# Recognizing SepF with a designed minibinder

A protein surface built from strands and loops poses a mixed chemical problem. Its nonpolar side chains favor burial, while its charged groups and exposed backbone need new partners once water is displaced. This site on cell division protein SepF, from an Armatimonadota bacterium, presents all of these to a 91-residue minibinder. The structures and binding effects described here are computational predictions, with no experimental measurement behind them.

Target sequence: MGVLFVRKREVYTREITTCYLRSLKHTPHIADRLKSALPVIVNVAEMPEEERTQALDFISGVAYAIDGSYDQVGDNTFLFVPGSVILLDDD

Starting binder: DISGLSPKNKRIARNIFEILMRTIKKILGPPVEEEGDDGGIDVTNEEAVRIIEFLFKVLVNRVKSPKLKRVLREKFKEFMKAFKKFLEANQ

The binder meets the target with two helices and the loop between them. Each mutant is compared with the parent sequence, meaning the best design up to that point.

## N15A

Binder Asn15, in helix 1, only grazes target Leu88. With alanine there, the mutant ranks about the same and is not kept. Ala15 has no stable contact, and the binder shifts, gaining packing on target Thr13 and Ile16 while losing a salt bridge to Arg33. These changes may offset one another.

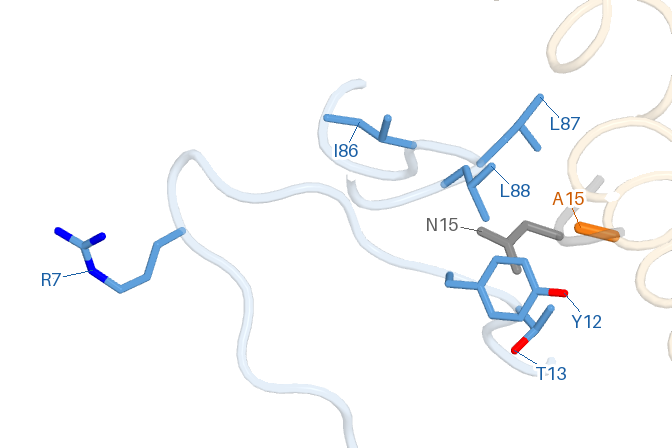
N15A, with the old side chain in gray, the new one in orange, and target residues including Tyr12, Leu87 and Leu88 in blue. The close-ups each come from a single predicted structure, whose polar contacts are dashed; the text goes by what most predictions agree on, which may be fewer bonds.

## E47Y

In binder helix 2, Glu47 rests against target Gly74. Tyrosine is expected to hurt greatly, so glutamate stays. The ring reaches target Val73, Gly74 and Asp75, but the binder loop loses contacts with target Cys19, His29 and Arg33. The added bulk may gain local packing at the expense of fit elsewhere.

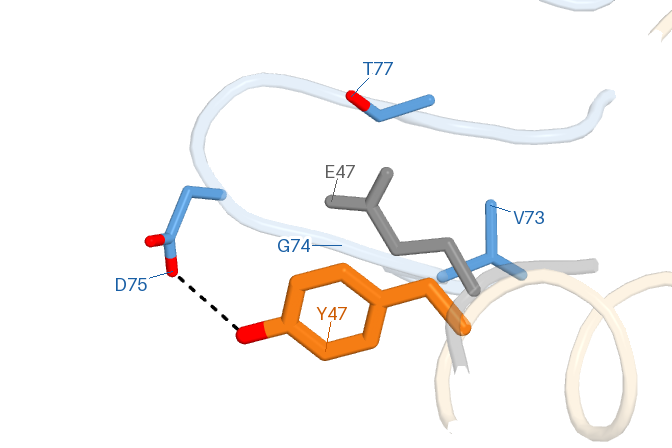
E47Y beside target Val73, Gly74, Asp75 and Thr77.

## F17M

Phe17 of binder helix 1 has no lasting contact with the target. Predicted affinity rises with methionine, and this mutant becomes the parent sequence. Met17 also lacks a target partner, although binder Asp38 gains a hydrogen bond to the backbone of target Thr18. Altered packing within the binder is one possibility, but the contacts do not establish a cause.

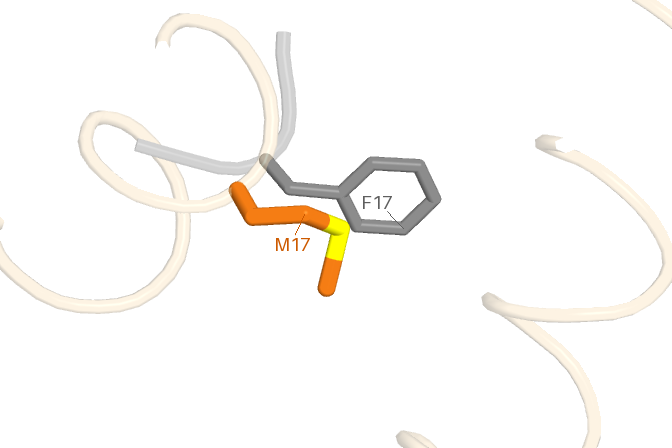
F17M, with no target residue close enough to draw.

## R62Y

Binder Arg62, in helix 2, hydrogen-bonds to the backbone of target Pro82 and Gly83 and lies against Gly83 and Ile86. The tyrosine mutant ranks worse and is set aside. Tyr62 bonds instead to the backbone of target Asp67 and touches Gly83 and Leu87. A single hydroxyl probably serves this target loop less well than arginine's several hydrogen-bond donors.

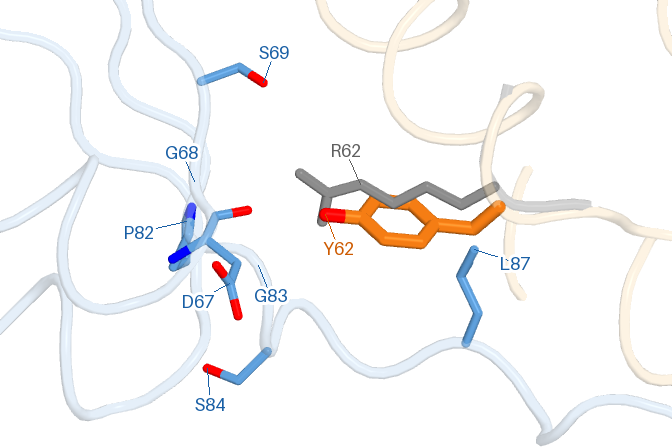
R62Y among target residues including Asp67, Pro82, Gly83 and Leu87.

## E33K

This mutation reverses the charge of Glu33, a binder loop residue with no persistent target partner. Predicted affinity is essentially unchanged, and the parent sequence stands. Lys33 finds no partner either, suggesting that charge matters little here.

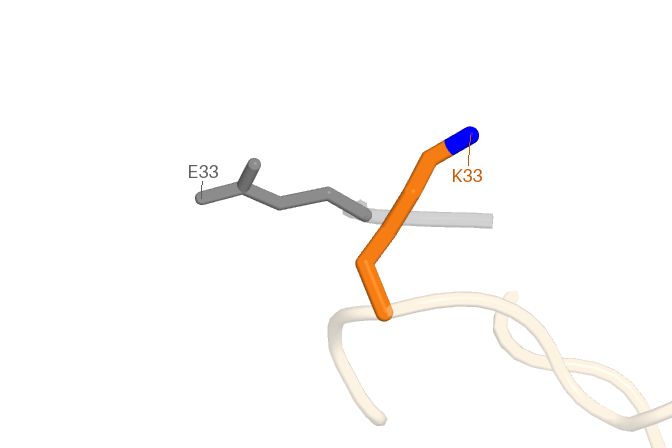
E33K, with no target residue within drawing distance.

## K26E

Lys26 in binder helix 1 lies across target Ile16 and Thr18. When it becomes glutamate, predicted affinity falls sharply, and the mutation is dropped. Glu26 touches and hydrogen-bonds to target Thr18 but leaves Ile16, while binder Asp38 loses its bond to the target backbone. Reduced packing and repulsion from nearby target Glu15 could both contribute.

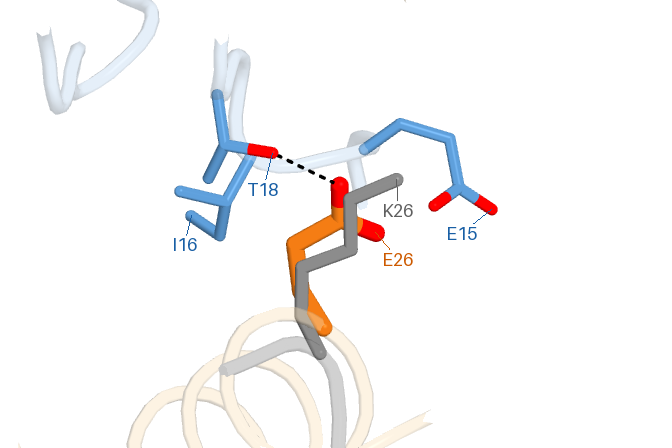
K26E with target Glu15, Ile16 and Thr18.

## N15A in the F17M background

In the current parent sequence, binder Asn15 sits against target Leu87. Alanine again makes little difference to the ranking and is not adopted. Ala15 touches target Tyr12, while binder helix 2 loses some packing on target Val81 and Val85. The asparagine amide appears dispensable in both backgrounds.

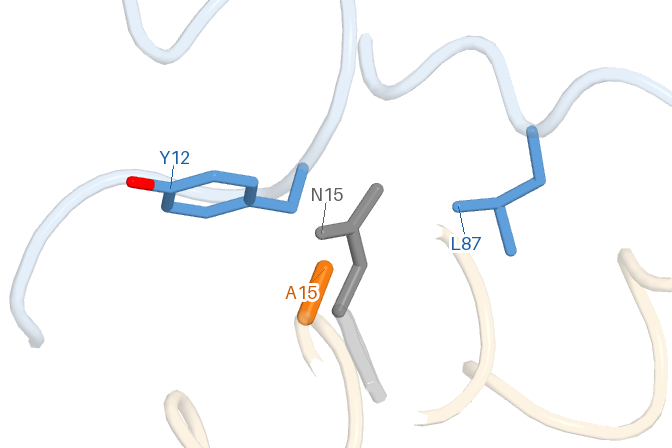
N15A near target Tyr12 and Leu87.

## F54N

From binder helix 2, Phe54 covers a strand surface formed by target Ser69, Tyr70, Asp71, Leu79 and Val81. Asparagine ranks far worse, and phenylalanine is retained. Asn54 reaches only target Asp71 and Val73, and binder Arg50 loses its salt bridge to that aspartate. A small polar amide presumably cannot replace the broad nonpolar face of the ring.

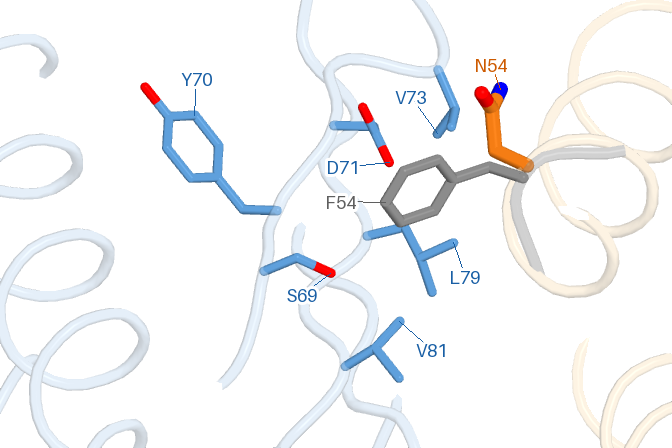
F54N with target Ser69, Tyr70, Asp71, Val73, Leu79 and Val81.

## R50F

Binder Arg50, a turn earlier in helix 2, makes a salt bridge to target Asp71, a hydrogen bond to the Gln72 backbone and a packing contact with Val73. Phenylalanine is expected to hurt severely and is not carried forward. Its ring merely brushes those residues. The likely cost is the loss of charge and donors suited to this acidic stretch of strand.

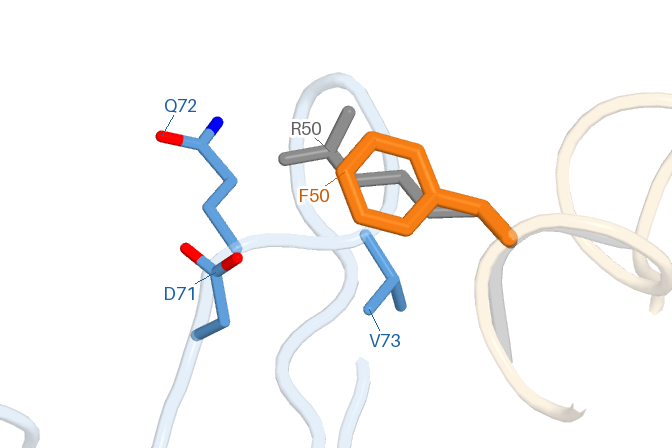
R50F beside target Asp71, Gln72 and Val73.

## E34A

Glu34 lies in the binder loop without a regular target contact. Trimming it to alanine leaves the ranking about level and the parent sequence unchanged. Ala34 is likewise unengaged, so this side chain seems to contribute little to recognition.

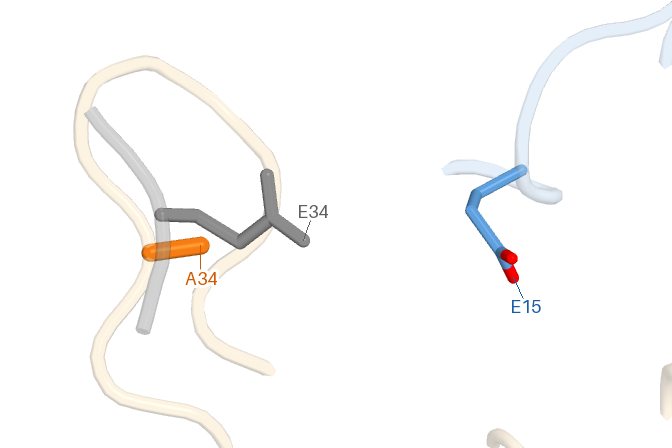
E34A with target Glu15.

## G40I

Gly40 of the binder loop pairs with target Thr18 through a hydrogen bond between their backbones. Predicted affinity falls with isoleucine, so glycine remains. Ile40 only skims target Thr18 and Tyr20, and both the pairing and the nearby bond from binder Asp38 disappear. A branched side chain may prevent the loop from settling closely along the strand.

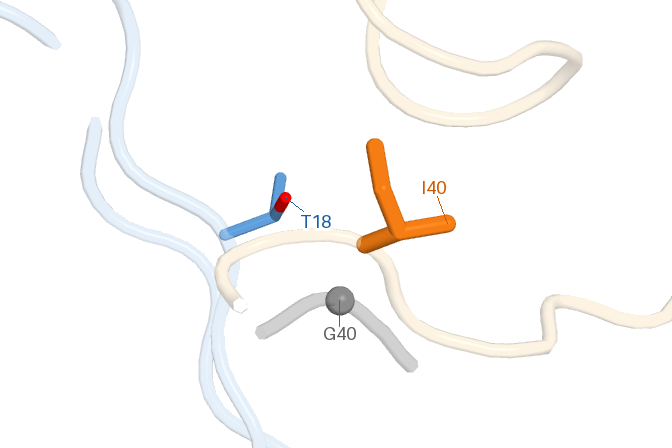
G40I beside target Thr18.

## K8E

In the parent sequence, Lys8 of binder helix 1 makes only marginal contact with target Leu88. Glutamate is expected neither to help nor to hurt and is not kept. Glu8 holds no stable contact. The salt bridge that lysine makes to target Asp90 in the starting design is already absent from the parent sequence, which may explain this tolerance.

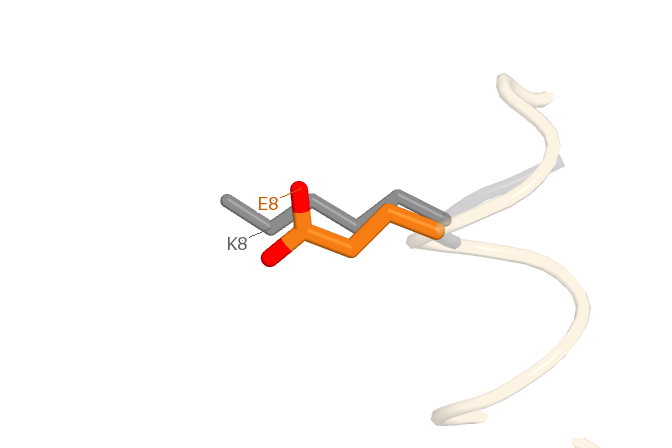
K8E, with the old binder superimposed on the new pose and no target residue near enough to draw.

## K26L

Here binder Lys26, which rests on target Ile16 and Thr18, becomes leucine. The mutant ranks worse and is discarded. Leu26 contacts target Ile16, Thr17 and Thr18, but binder Asp38 and Gly40 lose their hydrogen bonds to the target Thr18 backbone. Together with K26E, this suggests that packing alone is insufficient and that lysine's charge or reach matters.

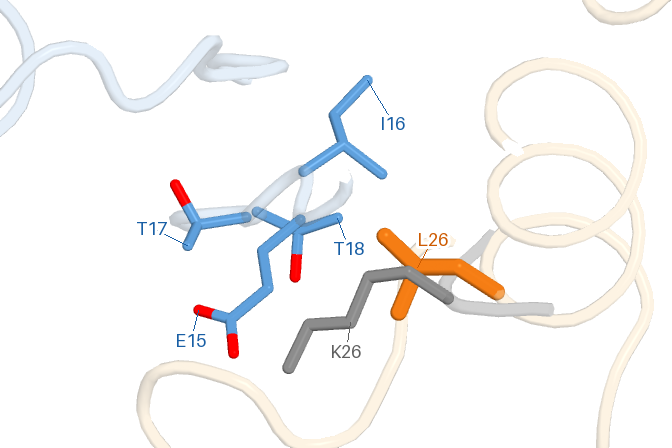
K26L with target Glu15, Ile16, Thr17 and Thr18.

## V58I

Val58 in binder helix 2 fits against target Ser69 and Val81, and isoleucine enlarges it by one carbon. Predicted affinity falls steeply, so valine stays. Ile58 keeps the same partners, while binder Lys26 loses contact with target Ile16. Crowding at a snug site is plausible, although the contacts alone do not explain so large a penalty.

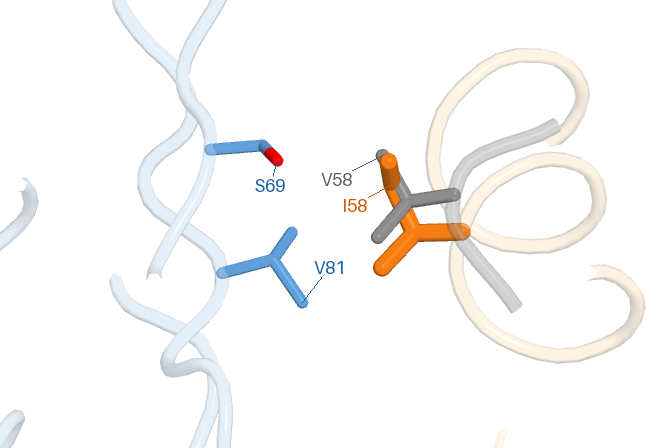
V58I against target Ser69 and Val81.

## I19L

Binder Ile19, in helix 1, lightly touches target Ile16 and Val85. Its isomer leucine ranks better and joins F17M in the parent sequence. Leu19 lies against target Glu15, and binder Thr23 against target Ile16. Binder Gly36 and Asp38 gain hydrogen bonds to target Arg33 and Thr18, respectively, although other contacts lapse, including the backbone pairing of binder Gly40. Moving the side chain's branch outward may let the helix and loop seat more favorably.

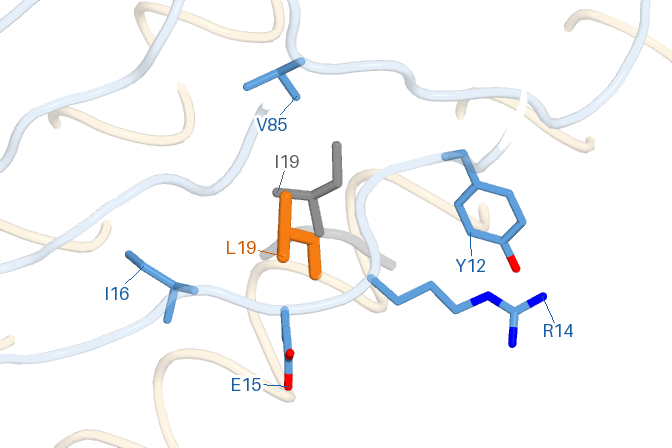
I19L with target Tyr12, Arg14, Glu15, Ile16 and Val85.

## R62F

Binder Arg62 now hydrogen-bonds to the backbone of target Pro82 and rests on Gly83. Replacing it with phenylalanine is expected to hurt, and arginine is retained. Phe62 contacts target Gly83 and Val85, but its ring has no hydrogen-bond donor. Both aromatic replacements lose the bond to target Pro82, which points to a role for that interaction.

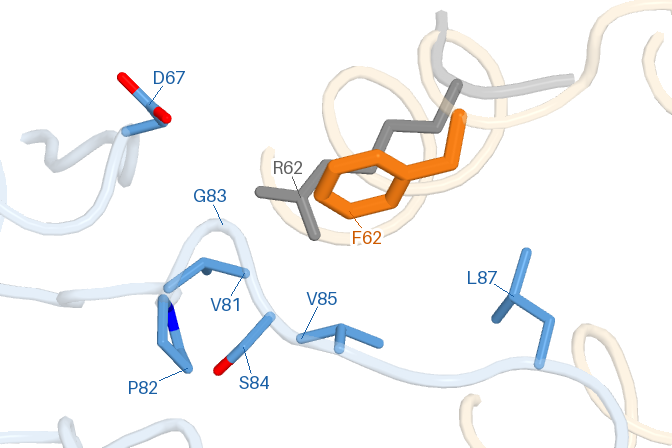
R62F among target residues including Pro82, Gly83 and Val85.

## L59M

Leu59 of binder helix 2 scarcely reaches target Val85 and Leu87. With methionine, predicted affinity holds about steady, and the mutation is not adopted. Met59 makes firmer contact with target Val85, but this extra packing apparently adds little.

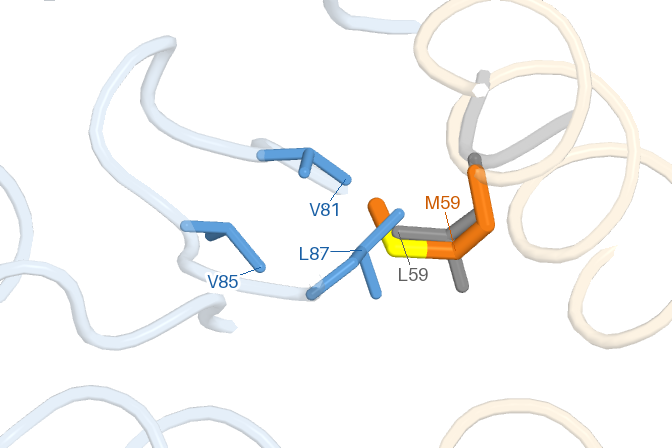
L59M near target Val81, Val85 and Leu87.

## R22Q

Arg22 in binder helix 1 has only a glancing contact with target Arg14. The glutamine mutant ranks alongside the parent sequence, which stays in place. Gln22 is just as loosely engaged, suggesting that the interface does not depend on a positive charge here.

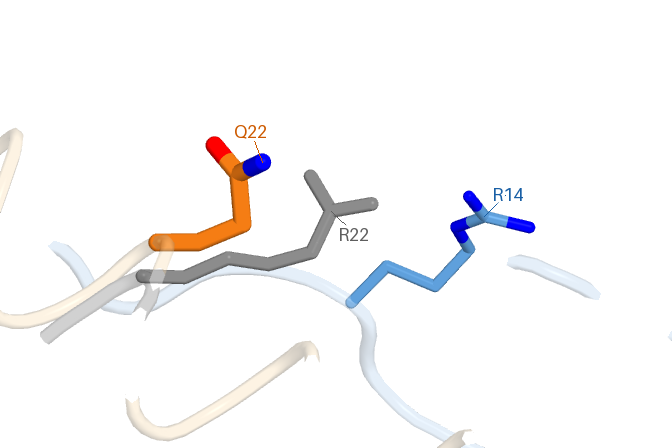
R22Q beside target Arg14.

## The final design: F17M+I19L

The best design overall carries F17M+I19L. It ranks far better than the starting binder, and its interface is predicted with confidence.

Final binder: DISGLSPKNKRIARNIMELLMRTIKKILGPPVEEEGDDGGIDVTNEEAVRIIEFLFKVLVNRVKSPKLKRVLREKFKEFMKAFKKFLEANQ

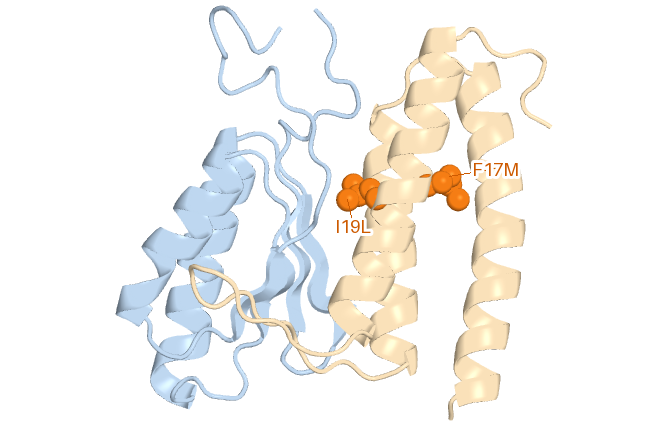
The final complex, with the target in pale blue, the binder in pale orange and the side chains changed by F17M+I19L as orange spheres.

## What this SepF site asks of a binder

The predictions favor a closely fitted nonpolar patch on binder helix 2, flanked by hydrogen-bond donors. Binder Phe54 supplies a broad ring over target Ser69 to Asp71 and Leu79, while binder Val58 supplies a compact side chain against target Ser69 and Val81. On either side, binder Arg50 and Arg62 reach the target backbone at Gln72 and Pro82. Binder Ile41 and Ile51 add packing around target Ile41, though neither is tested by mutation.

Along target Glu15 to Thr18, the preferred binder residues are leucine at 19, a long cationic lysine at 26 and glycine at 40, where the loop approaches the strand. Methionine is favored over phenylalanine at 17, probably indirectly. Binder positions 8, 15, 22, 33, 34 and 59 tolerate the substitutions tried.

The changes to avoid in the binder are aromatic rings at 47, 50 or 62, a small polar residue at 54, extra bulk at 40 or 58, and an acidic or purely nonpolar residue at 26. On this surface, touching more target residues does not reliably raise predicted affinity, and matching the local shape and hydrogen-bonding needs appears to count for more.